The surface this nanobody covers is built around a strand near the target's N-terminus and the helices beside it, offering a mix of backbone, nonpolar side chains and charges. The target is a RelE/ParE family toxin of a type II toxin-antitoxin system from Alphaproteobacteria.

Target sequence: MWTVLYYNDRVRREIEEWPVGIYADFLRLVEWLEAEGLDLRMPHSRAMSGGLFELRCKGPEGIGRAFYCTQVGRELVILHSIVKKSQATPDRDLKLARRRLKEVQS

Starting nanobody: EVQLVESGGGLVQPGGSLRLSCAASGFTFSDFAMSWVRQAPGKGLEWVAVISDNSDYIDYVDSVKGRFTISRDNAKKSLYLQMNSLRAEDTAVYYCARVYFIVTVRGYISIDVRGQGTLVTVSS

Computed backbone of the complex, before any changes:
Amino acid sequence: MWTVLYYNDRVRREIEEWPVGIYADFLRLVEWLEAEGLDLRMPHSRAMSGGLFELRCKGPEGIGRAFYCTQVGRELVILHSIVKKSQATPDRDLKLARRRLKEVQS
Amino acid sequence: EVQLVESGGGLVQPGGSLRLSCAASGFTFSDFAMSWVRQAPGKGLEWVAVISDNSDYIDYVDSVKGRFTISRDNAKKSLYLQMNSLRAEDTAVYYCARVYFIVTVRGYISIDVRGQGTLVTVSS
């Protein structure tokens, strides 16, 4: 079993403010992460280089993306999120997620 | 690098007061919920209080309710614990900590302790 954490209170608030259908899918997928860990795969999760992963949450309102990493003690940390963005992840959001990854795993 | 530095501990008689401070650096303090935890001699860590990033959620362990007040000043990157009506059982090293919320268990937290703590001794 894995424990899934929010990186900070701001990440928590931002995800909890997602449209209700997307947020419901996020919670469902996090329960799956708790059971499966890094075995969760496409289309729900995508590995991105350097130990970064992307959880793809879908609802009637669109798609939310939550970036996460692992840390010791079987923990997954939700580092950052975006919703209603372009197909590509903006460079700024990716850089923020990777900075938080380095801090968590340092 | 993340740093948390506790201060304000000391020796006080029962019924007395102390105010603890925690200076934070190396992270965006205003984005994190924070907590005080304590460790009595020869015992494990006990959670004492938690405060959300904007102070809209505050909670305490039952044994300190009505006596202790947690607060924060985001502009000064500081966390505080006002301790009144101190008792011998409050004797402990007090640590401040960053808080991570567990996604699927509302109200449950994981605690990140980094500092050396500040010793509070309540003795006649």

Every structure and binding outcome here is predicted from a modelled interface, not measured. Numbering is sequential along each chain, not by an antibody scheme. Replacements are always in the binder, and each variant is made from and compared with the working design, the best so far.

## Variant 1

Problem: Binder A33 in CDR1 grazes target D9. Binder V103 in CDR3 pairs backbones with target V4 and rests against V4, L5, Y6, F26 and V30. Would the A33H, V103S variant bind less well than the starting design?

Solution: Yes, far less well, in the prediction. H33 meets target D9. S103 keeps the backbone bond but packs only against target Y6. Lost nonpolar contact may contribute, though neither replacement is isolated.

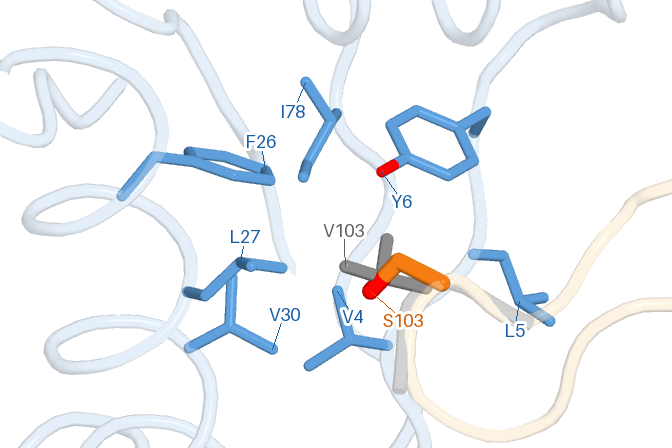
V103S near target V4, Y6, F26 and V30, with the old side chain gray, the new one orange and target residues blue. Here and below, any dashes link polar atoms that lie close in one sampled model; the text counts only contacts that most of the models share.

## Variant 2

Problem: Binder F32 in CDR1 lies against target Y7 and N8. True or false: with F32Y, the binder no longer binds as well as the working design.

Solution: True, it is predicted to bind less well. Y32 retains only target Y7, and binder R98 loses its salt bridge to target E103. The added hydroxyl may fit poorly here.

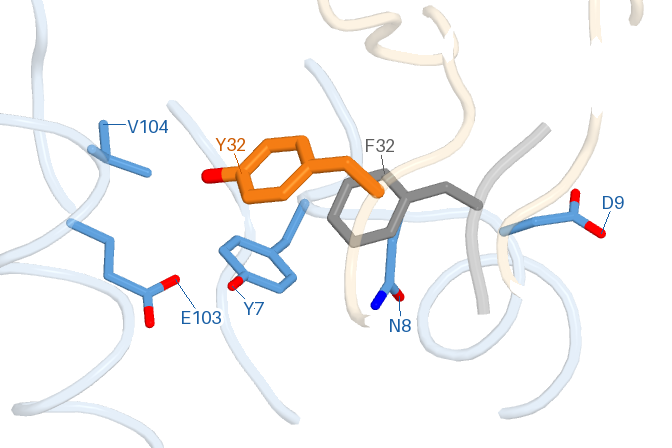
F32Y beside target Y7, N8 and E103.

## Variant 3

Problem: Binder R98 in CDR3 forms a salt bridge with target E103. Is this binder improved by R98Y?

Solution: It appears not; predicted binding hardly changes. Y98 makes no lasting contact, but binder T28 now hydrogen-bonds to target E103, perhaps compensating. The starting design stays.

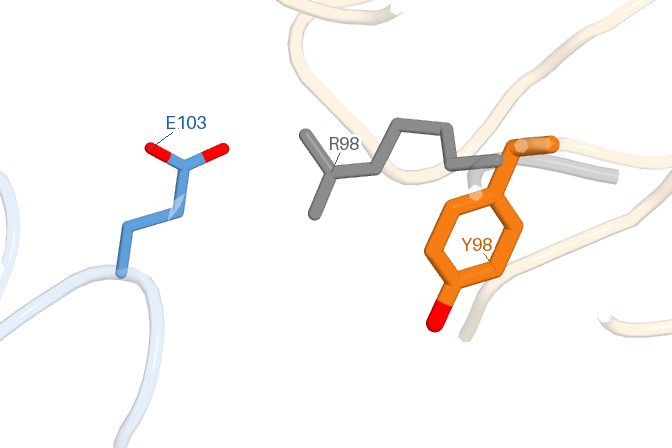
R98Y beside target E103.

## Variant 4

Problem: Binder A33 skims target D9, and binder S52 in CDR2 skims target D9 and R13. Does A33K with S52Y weaken binding?

Solution: Yes, predicted binding falls sharply. No reliable bound arrangement emerges, so contacts cannot explain the result, though two larger side chains might crowd the site.

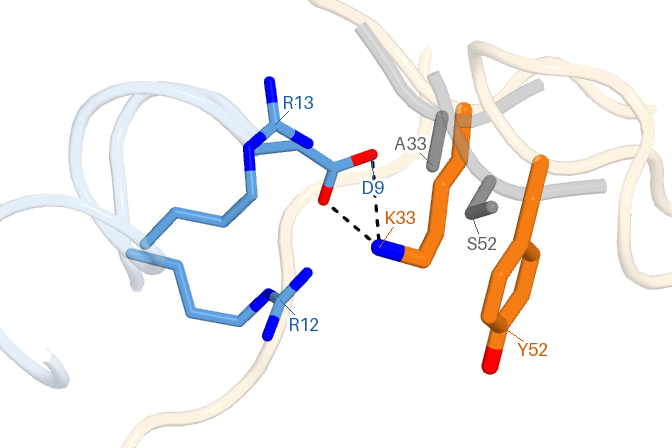
A33K and S52Y near target D9, R12 and R13.

## Variant 5

Problem: Binder F32 touches target Y7 and N8. Binder T104 in CDR3 touches target V30 and hydrogen-bonds to E34. Is it true that F32S with T104Y would leave binding unaffected?

Solution: No, modelled binding would drop steeply. S32 has no steady partner. Y104 trades target E34 for contacts with L27 and E31, including a hydrogen bond to the L27 backbone. Either the missing ring or the added one could be responsible.

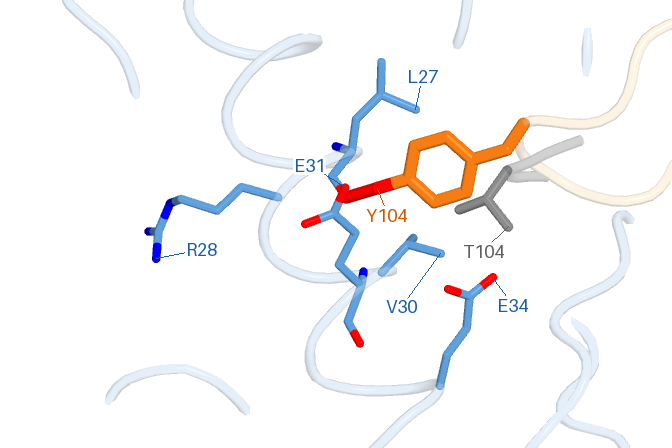
T104Y beside target L27, V30, E31 and E34.

## Variant 6

Problem: In CDR3, binder Y100 rests on target L5 and Y7, while binder F101 pairs backbones with target Y6 and touches R12. Does Y100R with F101L reduce affinity for the target?

Solution: No, it raises predicted affinity, and both replacements enter the working design. R100 keeps target L5 and forms a salt bridge with E75. L101 preserves the backbone bond and fits against target Y6, N8 and D9. Charge pairing, altered packing or both may help.

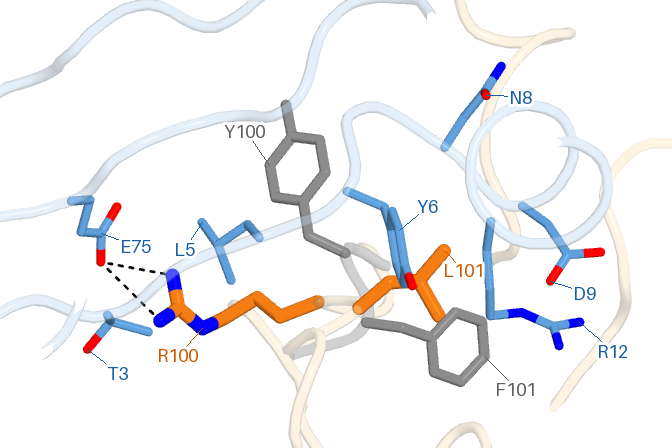
Y100R and F101L near target L5, Y6, D9 and E75.

## Variant 7

Problem: Binder D31 in CDR1 now hydrogen-bonds to target Y7 and N8. Binder I102 in CDR3 leans on target T3 and L5. Would the D31N, I102S variant bind less well than the working design?

Solution: No, it is predicted to bind better, and both are kept. The binder shifts: N31 makes backbone bonds with target D9 and R10, S102 only brushes the strand, and the bridge to target E75 disappears. A smaller side chain at 102 may let the loops settle more favorably.

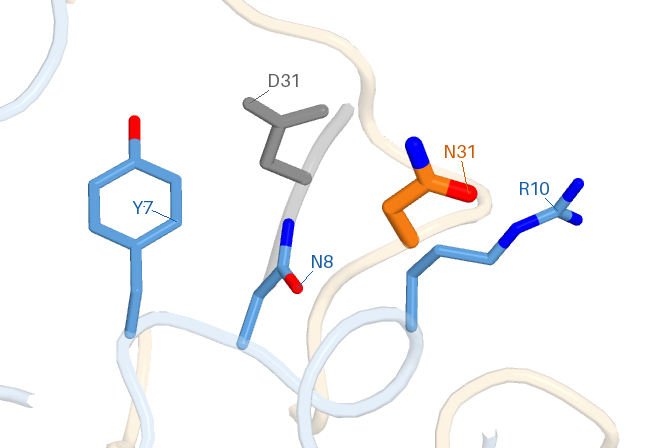
D31N beside target Y7, N8 and R10.

## Variant 8

Problem: Binder A33 grazes target D9, and binder V103 bonds to the target V4 backbone amid Y6, F26 and V30. True or false: with A33R and V103S, the binder no longer binds as well as the working design.

Solution: False; it is expected to bind about as well, and neither is adopted. The binder moves, leaving S103 almost out of contact while R33 forms a salt bridge with target D9. That bridge may offset the lost packing.

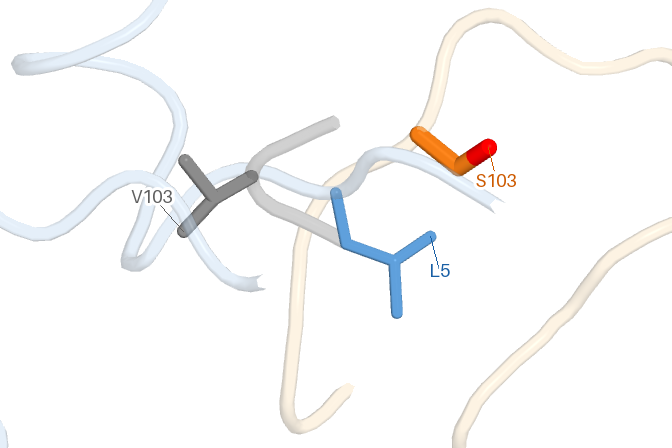
V103S near target L5, with the old binder laid onto the new pose.

## Variant 9

Problem: Binder F32 contacts target Y7 and N8. Binder D53 in CDR2 has a backbone hydrogen bond with target D9 and a salt bridge with R13. Is this binder improved by F32I with D53S?

Solution: It appears not; computed binding worsens greatly. The binder cannot be placed with confidence, possibly because contacts in two loops are disturbed together.

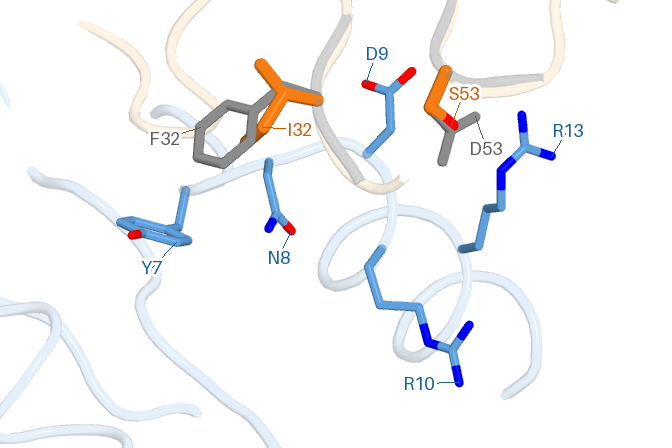
F32I and D53S near target Y7, D9 and R13, with the variant laid onto the earlier design's pose.

## Variant 10

Problem: The ring of binder F32 sits against target Y7 and N8. Does F32L weaken binding?

Solution: Yes, it does in the model. L32 keeps target N8 but loses Y7, and a salt bridge that binder R100 has been making with target E103 breaks. Leucine probably cannot match the ring's broad face.

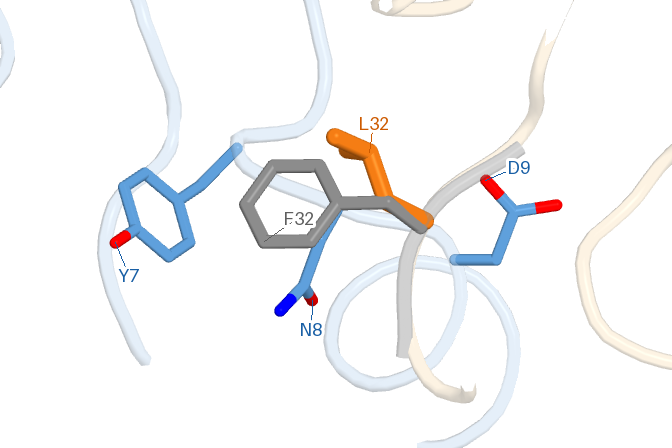
F32L beside target Y7, N8 and D9.

## Variant 11

Problem: F32I puts a branched side chain where the binder's ring meets target Y7 and N8. Is it true that this would leave binding unaffected?

Solution: No, predicted binding would drop. I32 holds no steady contact, and binder R100 again loses target E103. Being nonpolar seems insufficient without the ring's shape.

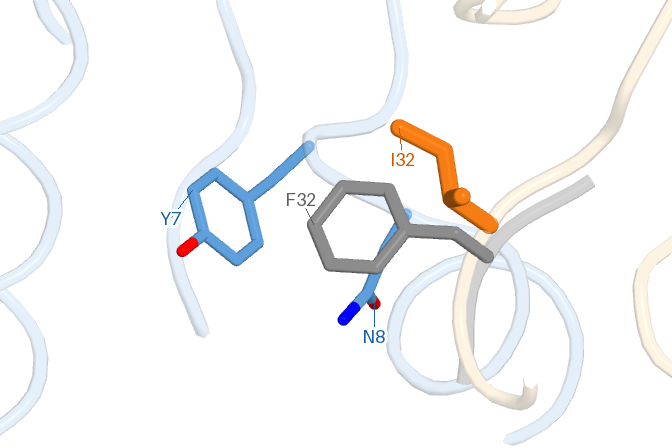
F32I beside target Y7 and N8.

## Variant 12

Problem: Binder R100 lies along target L5 and Y7, bonds to the Y7 backbone and pairs with E103. Binder L101 pairs backbones with target Y6 and touches R12. Does R100Q with L101E reduce affinity?

Solution: Yes, it greatly reduces predicted affinity. With no dependable complex to inspect, the cause is uncertain. A more negative loop may be unwelcome near target E75 and E103.

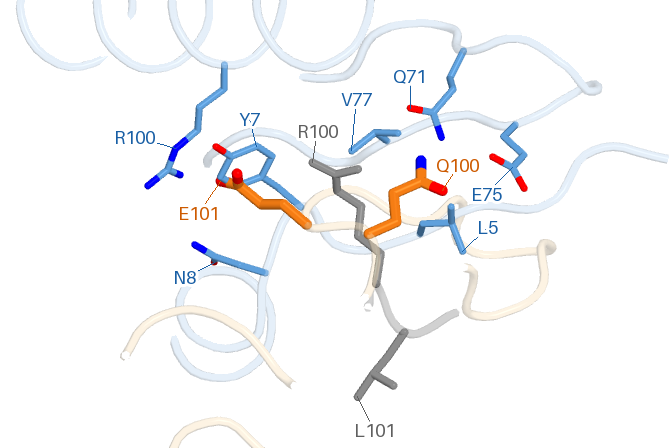
R100Q and L101E near target L5, Y7 and E75, with the variant laid onto the earlier design's pose.

## Variant 13

Problem: Binder R100 engages target L5, Y7 and E103, while binder Y108 in CDR3 covers target T3 and L5. Would the R100L, Y108R variant bind less well than the working design?

Solution: Yes, far less well by prediction. L100 keeps the packing but loses the polar links, and R108 merely grazes target T3. Either loss could matter.

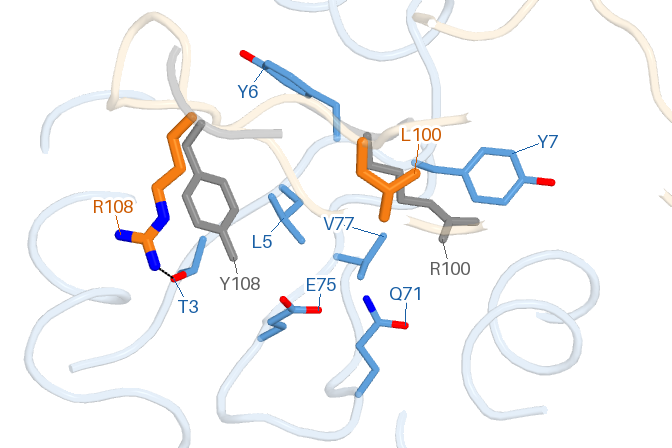
R100L and Y108R near target T3, L5, Y7 and E75.

## Variant 14

Problem: Binder S52 brushes target D9 and R13, and binder Y108 rests on target T3 and L5. True or false: with S52A and Y108F, the binder no longer binds as well.

Solution: False; modelled binding is about equal, and the working design stands. Both new residues keep the old contacts, suggesting that neither hydroxyl contributes much here.

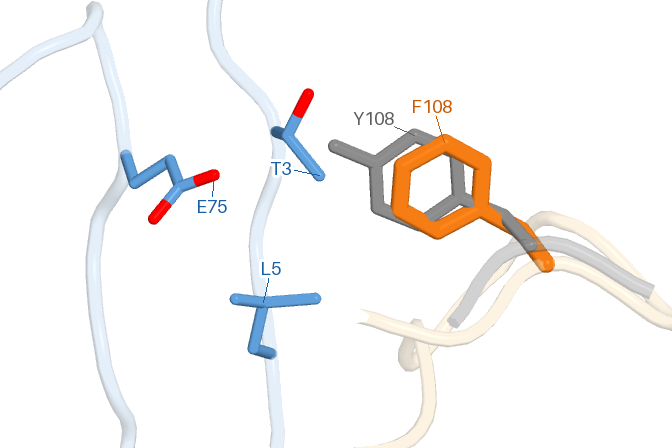
Y108F beside target T3, L5 and E75.

## Variant 15

Problem: In CDR3, binder S102 skims target V4, L5 and Y6, and binder S110 contacts target L5. Is this binder improved by S102W with S110N?

Solution: It appears not; predicted binding is much worse. W102 covers target T3 and L5, but N110 disengages and the binder shifts, breaking the backbone bonds from its N31 and D53 to target D9. The bulky ring may push it out of position.

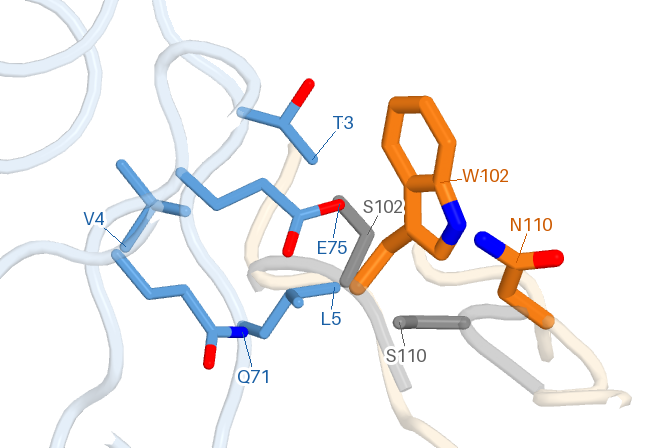
S102W and S110N near target T3, L5 and E75.

## Variant 16

Problem: Binder N31 makes backbone bonds with target D9 and R10 and leans on R10. Does N31D weaken binding?

Solution: No, it strengthens predicted binding and joins the working design. D31 keeps the bond to target D9 and adds a salt bridge with R10, the likely benefit. Since this undoes D31N, it also points to I102S as the useful part of variant 7.

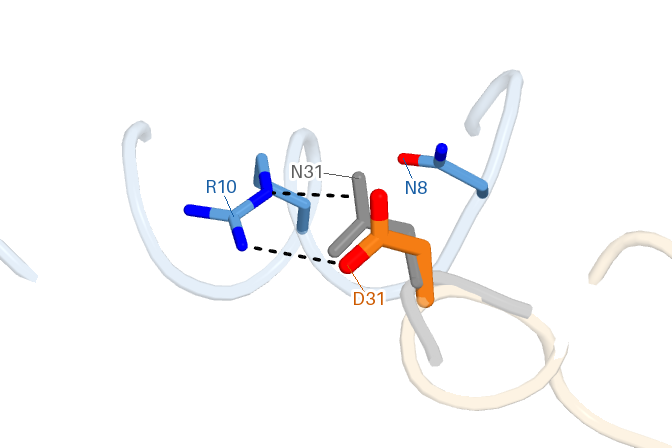
N31D beside target N8 and R10.

## Variant 17

Problem: Binder S102 lightly touches target T3 through Y6. Binder Y108 covers target T3 and L5 and now hydrogen-bonds to E75. Is it true that S102I with Y108R would leave binding unaffected?

Solution: No, computed binding would drop sharply. I102 regains target T3 and L5, but R108 finds no stable partner, and binder S110 loses a hydrogen bond to target E75. Both variants carrying Y108R fare badly, which implicates it without isolating it.

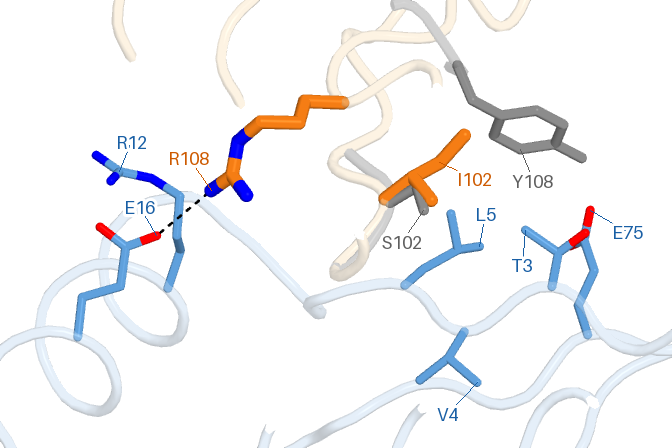
S102I and Y108R near target T3, L5 and E75.

## Variant 18

Problem: Binder R100 now runs along target L5, Y6 and Y7 and hydrogen-bonds to the Y7 backbone. Does R100Y reduce affinity?

Solution: Yes, it reduces predicted affinity. Y100 still contacts target L5 and Y7 but loses Y6 and the backbone bond. Arginine has no salt bridge in this working design, so its advantage probably lies in reach and hydrogen bonding.

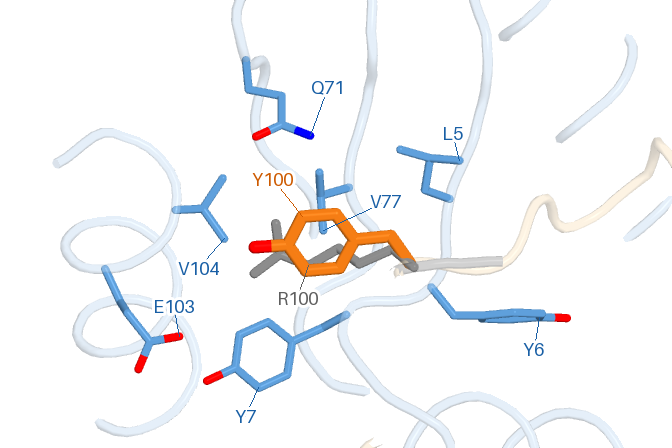
R100Y beside target L5, Y6 and Y7.

## Variant 19

Problem: Binder D53 has a backbone bond with target D9, despite their like charges, and a salt bridge with target R13. Would the D53R variant bind less well than the working design?

Solution: Yes, it is predicted to bind far less well. No trustworthy placement remains to explain why, but added bulk and repulsion from target R13 may outweigh any attraction to D9.

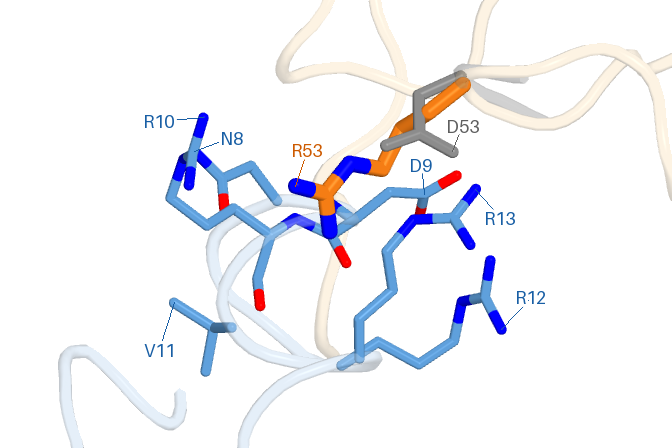
D53R near target D9, R10, R12 and R13, with the variant laid onto the earlier design's pose.

## What this target wants

The best design is variant 16, which carries Y100R, F101L and I102S. It is predicted to bind far better than the start, with a confidently modelled interface.

Final sequence: EVQLVESGGGLVQPGGSLRLSCAASGFTFSDFAMSWVRQAPGKGLEWVAVISDNSDYIDYVDSVKGRFTISRDNAKKSLYLQMNSLRAEDTAVYYCARVRLSVTVRGYISIDVRGQGTLVTVSS

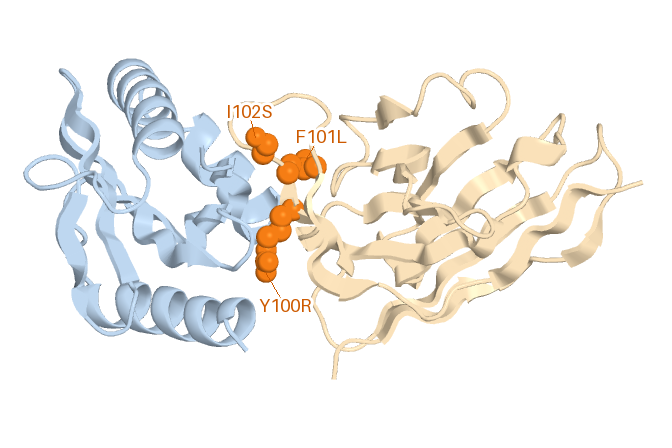
The final complex, with the target pale blue, the binder pale orange and side chains that differ from the start as orange spheres.

Along the target's strand, the predictions favor a CDR3 that pairs backbones, binder L101 with target Y6 and binder V103 with target V4. They prefer arginine to tyrosine at binder position 100, and apparently a small residue at 102. Nonpolar V103 facing target F26 and V30, and an aromatic ring at binder 108 over target T3 and L5, also look useful, though that evidence comes from paired replacements. Binder T104 adds a hydrogen bond to target E34, as binder Y108 and S110 do to target E75.

Around the start of the following helix, the predictions favor phenylalanine at binder 32 and acidic side chains facing the arginines: binder D31, D53 and D56 pair with target R10, R13 and R12 respectively, although D56 is never varied. The bridge from binder R98 to target E103 seems replaceable.

The predictions discourage tyrosine, leucine or isoleucine at binder 32 and arginine at 53. Less certainly, they argue against bulk at 52 or 102, an acid at 101 and arginine at 108.